Editing a helical minibinder against a bacterial DUF3800 protein

The starting design is a 76-residue minibinder, and its target is a bacterial DUF3800 domain-containing protein. Every structure and every effect on binding described here is computed rather than measured.

Target sequence: MTVTEDKTNYFFVDEAGDPIFYDRYGDLIVGNEGCSKILILGVVRTADPKSIRHSLAGIRNHIAHDKYFQGIPSLKKSLVAFHATDDCPEIRQLVFKAITAMDIKVKIYVARKIEAVFRKKYHAKENLFYDDLVSRLFEDQLQLAPNNKIYFAVRGTRIRQKPMEEAIAKGIQKFEEKWSKKVISKIDVQPQTPSGEPCLQVVDYINWAVYRAFVRNEMRFFETIREKVGLLVDLFDAEKYPKNFYDRSSNPFDVKKISPL

Starting binder sequence: MSDFDIGSDEVLFMAQEQYLEGDVSEKKIDKQALEIIKNLSKETKIDVLKFVIGELDFQGLDEEREIVIELLKKVQ

Here is the predicted structure of the unmutated complex.
Amino acid sequence: MTVTEDKTNYFFVDEAGDPIFYDRYGDLIVGNEGCSKILILGVVRTADPKSIRHSLAGIRNHIAHDKYFQGIPSLKKSLVAFHATDDCPEIRQLVFKAITAMDIKVKIYVARKIEAVFRKKYHAKENLFYDDLVSRLFEDQLQLAPNNKIYFAVRGTRIRQKPMEEAIAKGIQKFEEKWSKKVISKIDVQPQTPSGEPCLQVVDYINWAVYRAFVRNEMRFFETIREKVGLLVDLFDAEKYPKNFYDRSSNPFDVKKISPL
Amino acid sequence: MSDFDIGSDEVLFMAQEQYLEGDVSEKKIDKQALEIIKNLSKETKIDVLKFVIGELDFQGLDEEREIVIELLKKVQ
Repeated sequence: MTVTEDKTNYFFVDEAGDPIFYDRYGDLIVGNEGCSKILILGVVRTADPKSIRHSLAGIRNHIAHDKYFQGIPSLKKSLVAFHATDDCPEIRQLVFKAITAMDIKVKIYVARKIEAVFRKKYHAKENLFYDDLVSRLFEDQLQLAPNNKIYFAVRGTRIRQKPMEEAIAKGIQKFEEKWSKKVISKIDVQPQTPSGEPCLQVVDYINWAVYRAFVRNEMRFFETIREKVGLLVDLFDAEKYPKNFYDRSSNPFDVKKISPL
Repeated sequence: MSDFDIGSDEVLFMAQEQYLEGDVSEKKIDKQALEIIKNLSKETKIDVLKFVIGELDFQGLDEEREIVIELLKKVQ
């Protein structure tokens, strides 16, 4: 038995923003209140999800027993699952600080919601738009370990396990065709709630930091976790093409480098 | 590909797929990958190497990443 046969990579996936372009009358509403100009799909890779879960549980235990947090309106939600949008600033700071100490790697796709692209490339289908990002995220990853476990955040009652498996398989197919190689790996795809899988709460925070940078020009949250983000792709930033991607060293991310939304 | 107009959505799609489908995913420094890189224009080499650096970072392939960083310095 070789060491590689026992290796498992864990991936945690969540989105920020939405793939919605039109209201019920068919009118374009991208950029209106409640309809973001971007869709973000982020993935966190780790070999040690237990350490992440333990760290978040420690924070949750702390805020549950610290009198300072008593009476904060959002506390009950934070005790169920950390969520950057809803958590108070003091809790958010604790979670961001914990993320800086985690042994994780992050990749982000930001897809600008451009109607012409949506109609031409995705045939005005929201699921094709979303699933293409999933395929791109996983195209070059799953050959690296004999076991891969992929967890997607779900909110509400909708389960997208089969569509996610198909999007991942399409990414693998592109890799196999490009390299004339076969991916030999056990791939397990599971939808999870953030409360049921705390590692998804880390993805939520990272996506939120990226969202704040793109939408509000607020870099300060991204600055706390920038060392974790190996690759950020600003898909469909036509003005910056072909340099519309960022890494930690050669082309670091900064809101000054992206085209305005 | 229509008219090579940079900034058109069609050209952007094709160019993005070219960079993402390029020889950047596995063992970026093997002999075959190096021959492909050598035949690209200088500007394209720089862009491909920068993308590869980011992918290797996410993949946790730190030694390979450092090699590509050193290659980038030589091309620039």

The binder sits mainly on its third helix. Its Phe58 lies among the target's Phe11, Val43, Arg45 and Lys105 to Lys107, mostly strand residues, while its Phe51 rests on target Leu231 and Phe245. Binder Asp47, Glu55 and Asp57 form salt bridges with basic target side chains. Each mutant is made from the best design so far, the incumbent, and compared with it.

The first mutant carries Glu10Lys, in helix 1, and the modelled interface improves. Neither side chain holds a steady contact with the target. The pose shifts, however, and binder Asp3 gains salt bridges to target Lys121 and Arg136. The benefit seems indirect, perhaps arising from the charge reversal on this acidic helix. This mutant becomes the incumbent.

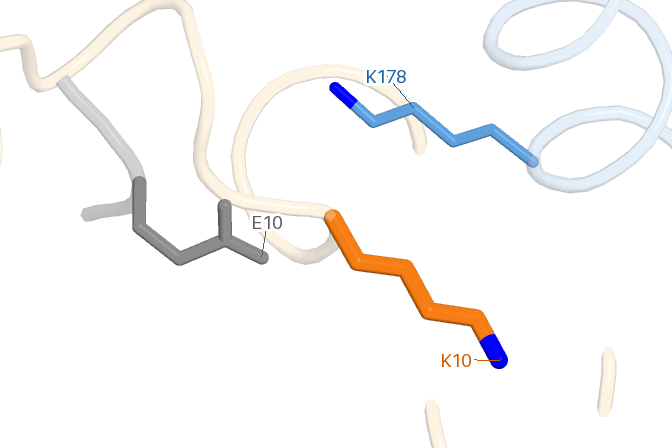
Glu10Lys near target Lys178, with the old binder laid onto the new pose, the old side chain gray, the new one orange and target residues blue. In every panel, a dashed line is a polar contact in that particular model; a bond that most other predictions lack is treated as absent in the text.

Gln59Gly, in helix 3, is predicted to bind much more weakly. The glutamine hydrogen-bonds to the backbone of target Asp140 and lies against target Leu144; with glycine, the binder has no reliable placement. Losing the side chain that makes these contacts is a likely cause.

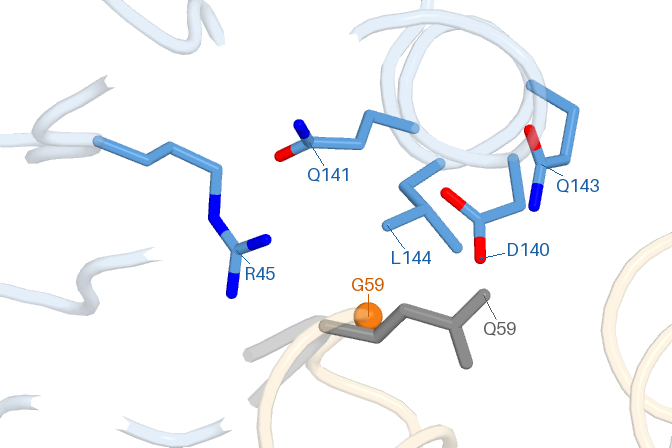
Gln59Gly with target Arg45, Asp140, Gln141, Gln143 and Leu144.

With Phe51Leu, also in helix 3, the modelled interface deteriorates sharply. The phenylalanine covers target Leu231 and Phe245, and the mutant finds no dependable pose. Leucine is still hydrophobic, so this patch probably needs the size or flat face of the ring.

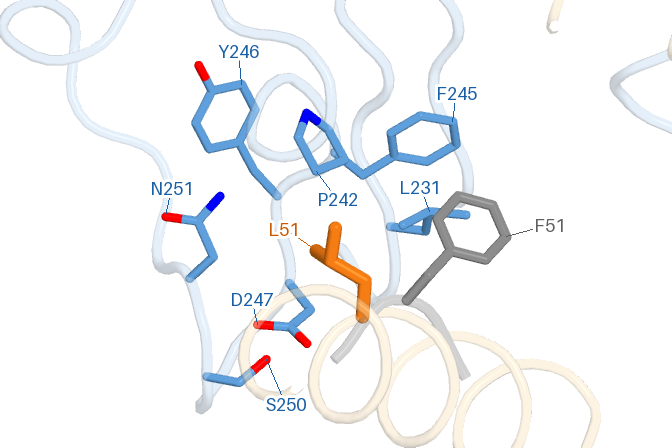
Phe51Leu with nearby target residues, including Leu231, Pro242 and Phe245.

Phe4Arg in helix 1 and Glu55Asp in helix 3 together give a mutant predicted to bind more weakly. Binder Phe4 touches target Phe236, Ala238 and Tyr241, with a backbone hydrogen bond to Asn244; arginine keeps only the Tyr241 contact. The shorter acid at 55 retains the salt bridge to target Lys107 but loses the hydrogen bond to Gln141. Either loss could matter.

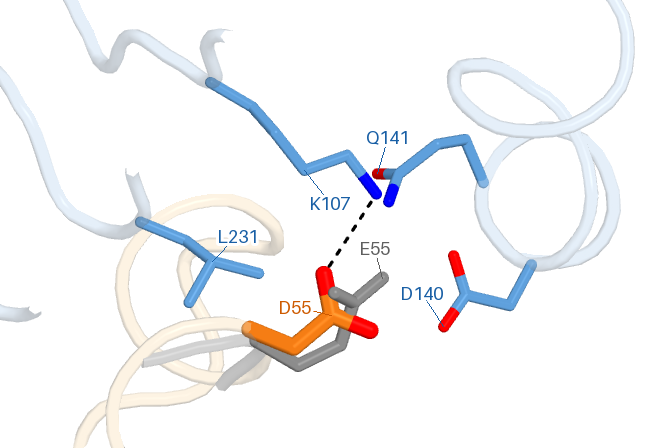
Glu55Asp with target Lys107, Asp140, Gln141 and Leu231.

Lys50Met, in helix 3, leaves the modelled interface about as good as before. Methionine lies against target Phe245 and Ser250, as lysine does, and also reaches Asn251. The long aliphatic stretch they share seems to matter more than the charge. The incumbent keeps its lysine.

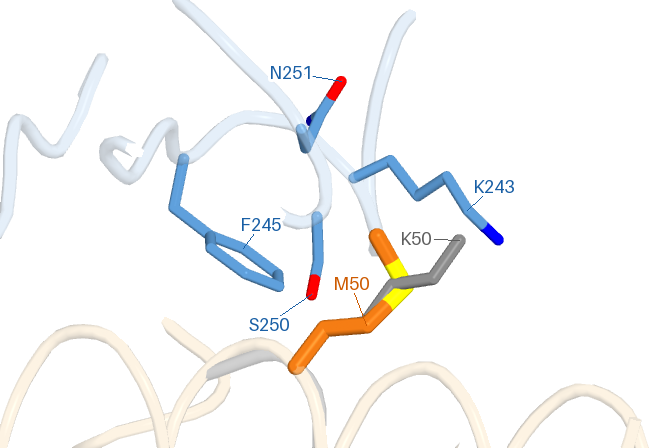
Lys50Met with target Lys243, Phe245, Ser250 and Asn251.

The next mutant pairs Phe58Glu with Gly60Tyr, and its predicted binding is far weaker. Binder Phe58 packs into the target's strands, whereas Gly60, in the following loop, only grazes target Arg45. The mutant cannot be placed with confidence. A carboxylate against target Val43 and Val106 could be costly, as could a bulky residue in the turn, and the pair does not separate these effects.

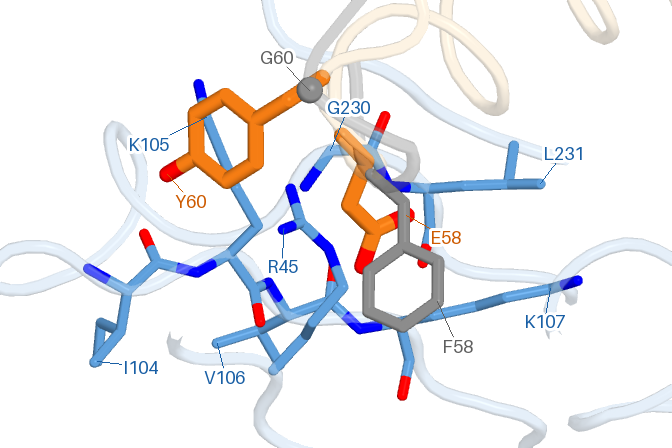
Phe58Glu and Gly60Tyr laid onto the earlier pose, with target residues including Arg45, Lys105, Val106 and Lys107.

Under Gln59Ile, the modelled interface deteriorates greatly, and no convincing pose remains. Isoleucine might suit target Leu144, but its side chain cannot hydrogen-bond to the backbone of target Asp140. Glycine shares that limitation, which suggests that the polar group matters.

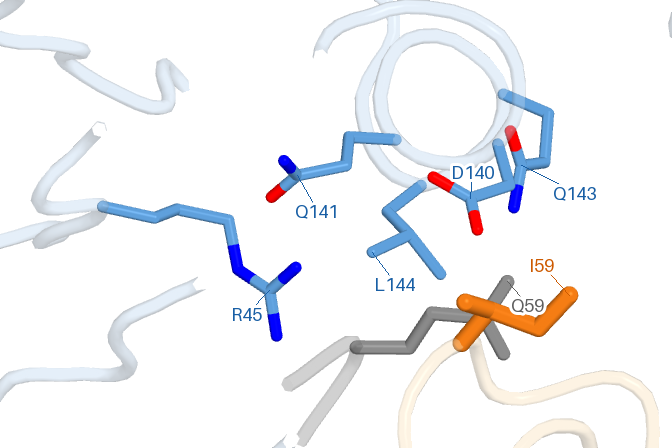
Gln59Ile with target Arg45, Asp140, Gln141, Gln143 and Leu144.

Gly54Pro in helix 3, combined with Arg65Tyr in helix 4, is predicted to bind far more weakly. The glycine just brushes target Gly230, Leu231 and Asp247, and the arginine hydrogen-bonds to target Ser249 while close to the like-charged Arg248. The mutant's position is unresolved. Proline could distort the main binding helix, though this pair cannot assign blame.

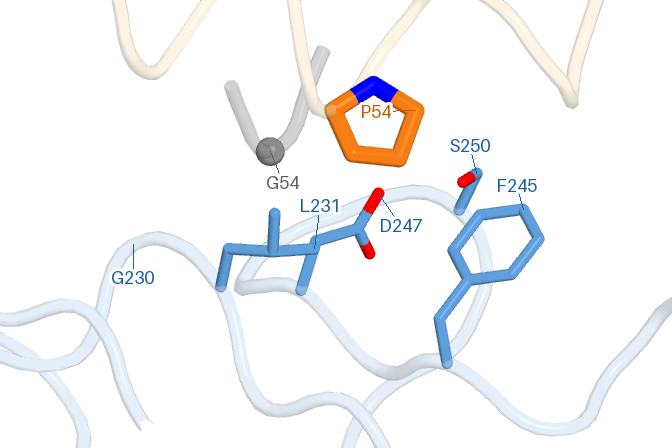
Gly54Pro with target Gly230, Leu231, Phe245, Asp247 and Ser250.

Asp47Glu, in helix 3, makes no appreciable difference to predicted binding. Glutamate preserves the salt bridge to target Lys243 and adds contact with Pro242, while binder Asp3 now also packs against target Lys121. A flexible lysine can presumably meet an acid of either length. Asp47 stays.

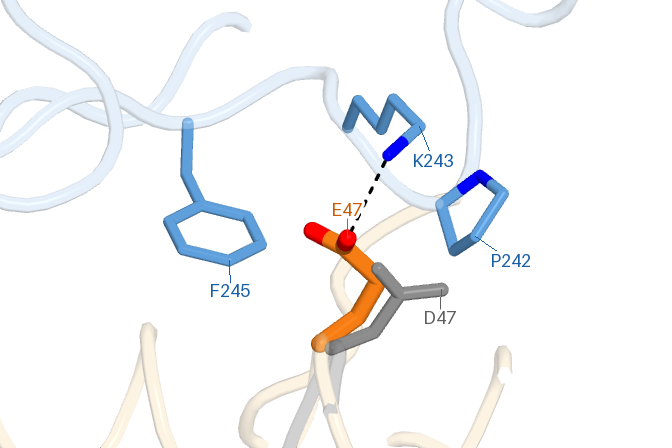
Asp47Glu with target Pro242, Lys243 and Phe245.

Arg65Trp brings a large deterioration in the modelled interface. It removes the positive charge beside target Arg248, but also the side chain that bonds to Ser249, and the binder no longer settles into a clear pose. The bulky indole may fit poorly against this target loop, although there are no new contacts to confirm that.

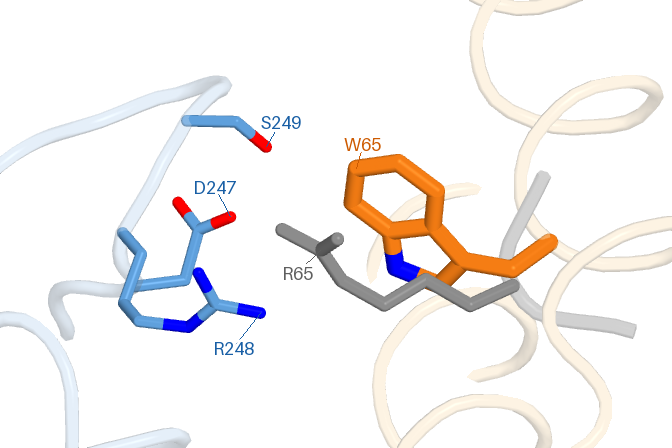
Arg65Trp laid onto the earlier pose, with target Asp247, Arg248 and Ser249.

With Phe13Ala in helix 1 and Asp57Gln in helix 3, the binder is predicted to bind much more weakly. In the incumbent, Phe13 leans on target Lys178 and Trp179, and Asp57 forms salt bridges with target Lys105 and Arg248. The mutant lacks both the ring and the charge and has no trustworthy placement. Either edit could be responsible.

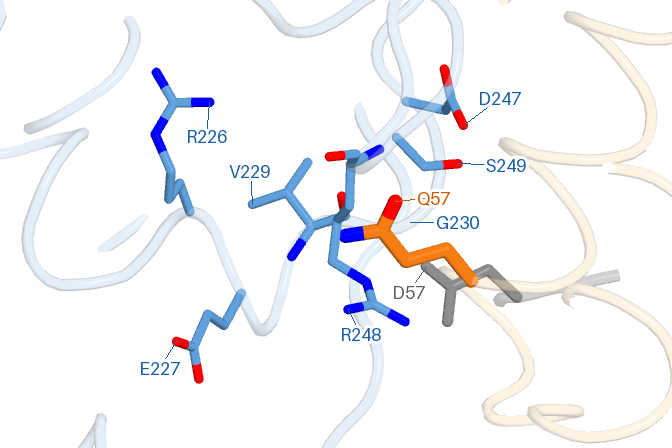
Asp57Gln laid onto the earlier pose, with target residues including Gly230, Asp247 and Arg248.

For Phe58Gly, the modelled interface deteriorates severely. Glycine could in principle keep the backbone hydrogen bond to target Arg45, but it leaves nothing to fill the space among target Phe11, Val43 and Lys105 to Lys107, and no firm pose emerges. This single edit supports reading the ring as an anchor.

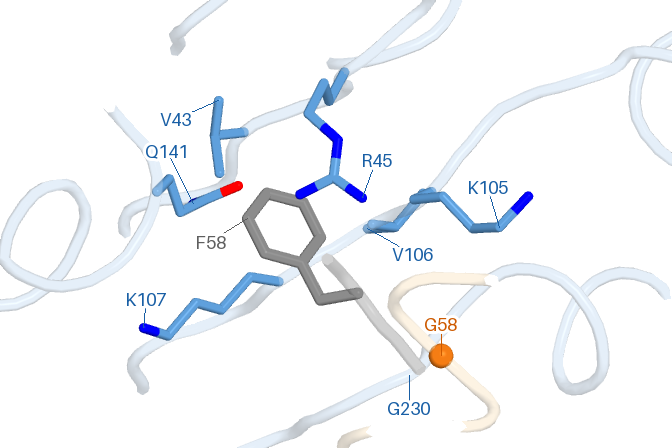
Phe58Gly with target residues including Val43, Arg45, Lys105, Val106 and Lys107.

Asp5Glu in helix 1 arrives with Ile69Lys in helix 4, and the mutant is predicted to bind much more tightly. The pose shifts. Binder Asp5 contacts target Tyr109, Arg136 and Leu235, whereas Glu5 hydrogen-bonds to target Tyr241. Binder Ser2 also bonds to that tyrosine, and binder Phe4 gains packing against target Pro242 and Phe245. Binder Met1 leaves target Val117, and binder Asp3 gives up its salt bridge to target Lys121 and its packing on Arg136.

At position 69, isoleucine only skims target Ser249 and lysine has no lasting partner. The reseated N-terminus plausibly explains the gain, but either edit could drive the shift. Both pass into the new incumbent.

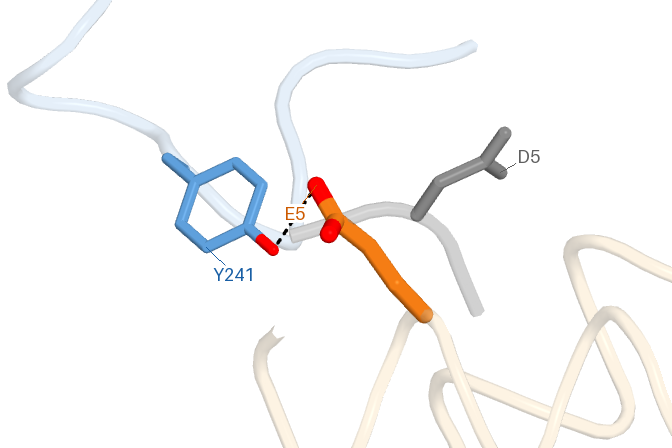
Asp5Glu with target Tyr241, the old binder laid onto the new pose.

Gln59Asn is predicted to bind about as tightly as the incumbent. Asparagine keeps the hydrogen bond to the target's Asp140 backbone and the contact with Leu144, and adds a bond to Gln141; binder Leu20 also meets that leucine. Set beside glycine and isoleucine, tried on the earlier incumbent, this points to a need for an amide-like hydrogen-bond donor. Gln59 is retained.

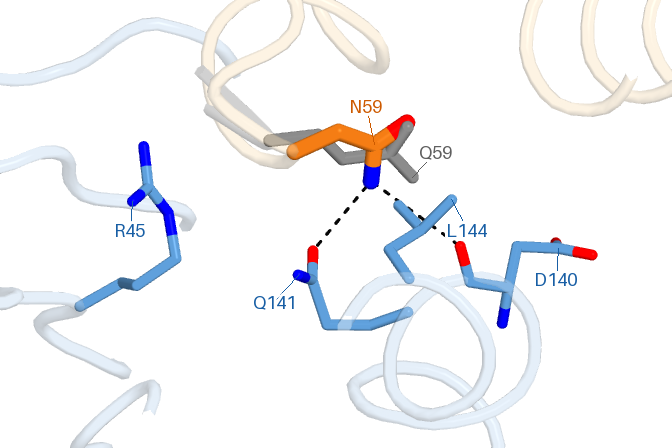
Gln59Asn with target Arg45, Asp140, Gln141 and Leu144.

With Arg65Tyr on its own, the modelled interface improves. In this incumbent, the arginine sits near the positive target residues Lys105 and Arg248, without its earlier bond to Ser249. Tyrosine hydrogen-bonds to Arg248, apparently trading repulsion for attraction. Tryptophan also removed the charge, so tyrosine's smaller ring and hydroxyl may matter, as may the shifted pose. The result casts suspicion on proline in the earlier Gly54Pro pairing, though that background differed. Tyr65 joins the incumbent.

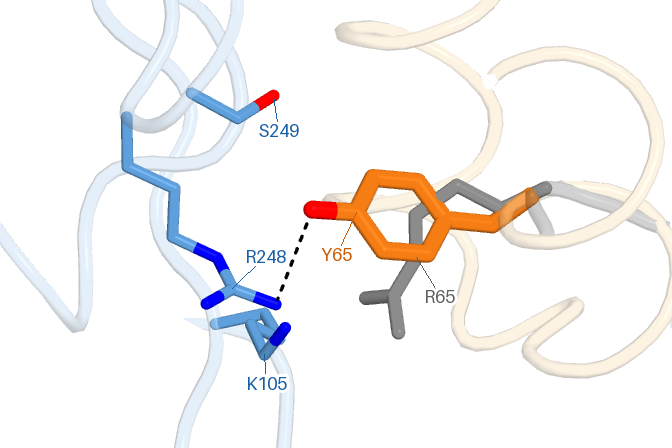
Arg65Tyr with target Lys105, Arg248 and Ser249.

Glu5Phe, together with Glu43Met in helix 3, makes the modelled interface deteriorate markedly. Glu5's hydrogen bond to target Tyr241 disappears, and in a shifted pose the phenylalanine only brushes target Gln143 and Leu144. Binder Ser2 and Phe4 also let go of Tyr241, although binder Phe58 gains contact with target Gln141. Methionine loses the salt bridge that Glu43 makes with target Lys243. Both edits remove a polar attachment to the same target loop, so either may contribute.

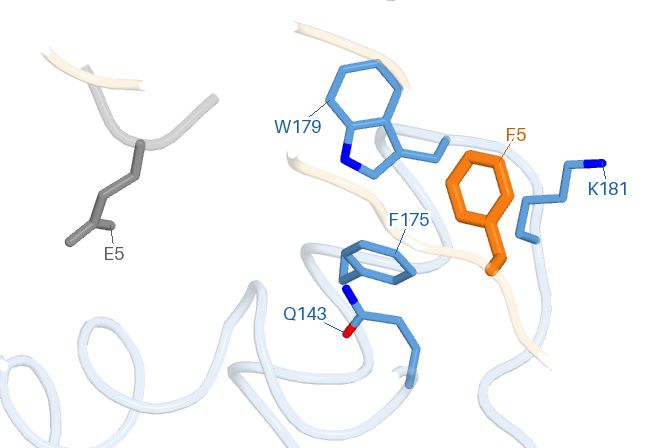
Glu5Phe with target Gln143, Phe175, Trp179 and Lys181, the old binder laid onto the new pose.

The best design overall carries Asp5Glu, Glu10Lys, Arg65Tyr and Ile69Lys. It is predicted to bind much more tightly than the start, with a confidently modelled interface.

Final binder sequence: MSDFEIGSDKVLFMAQEQYLEGDVSEKKIDKQALEIIKNLSKETKIDVLKFVIGELDFQGLDEEYEIVKELLKKVQ

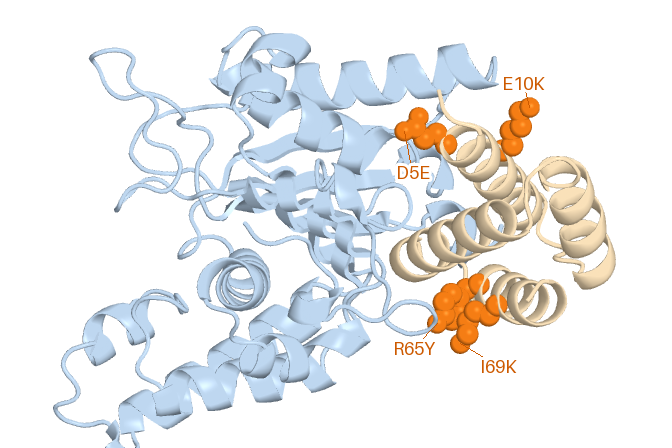
The final complex, with the target pale blue, the binder pale orange and side chains that differ from the start as orange spheres.

The predictions favor a binder that keeps its helix 3 anchors: Phe58 against the target's strands, Phe51 over target Leu231 and Phe245, and glutamine or asparagine at 59 bonding to the target's Asp140 backbone. Around these, acids at binder positions 43, 47, 55 and 57 meet target Lys243, Lys107, Lys105 and Arg248, though none was neutralized alone. Position 47 accepts either acid, and position 50 either lysine or methionine. Beside target Arg248, the final pose favors tyrosine over arginine at binder position 65.

In helix 1, the favored arrangement has Phe4 and Glu5 against the target's Tyr241 loop, with Lys10 and Phe13 on target Trp179; Lys69 accompanies it from helix 4 without a steady contact. The predictions argue against shrinking Phe51 or Phe58, removing the amide at 59, and placing tryptophan at 65. Proline within helix 3 and the loss of interface acids also look risky, though that evidence comes only from paired edits.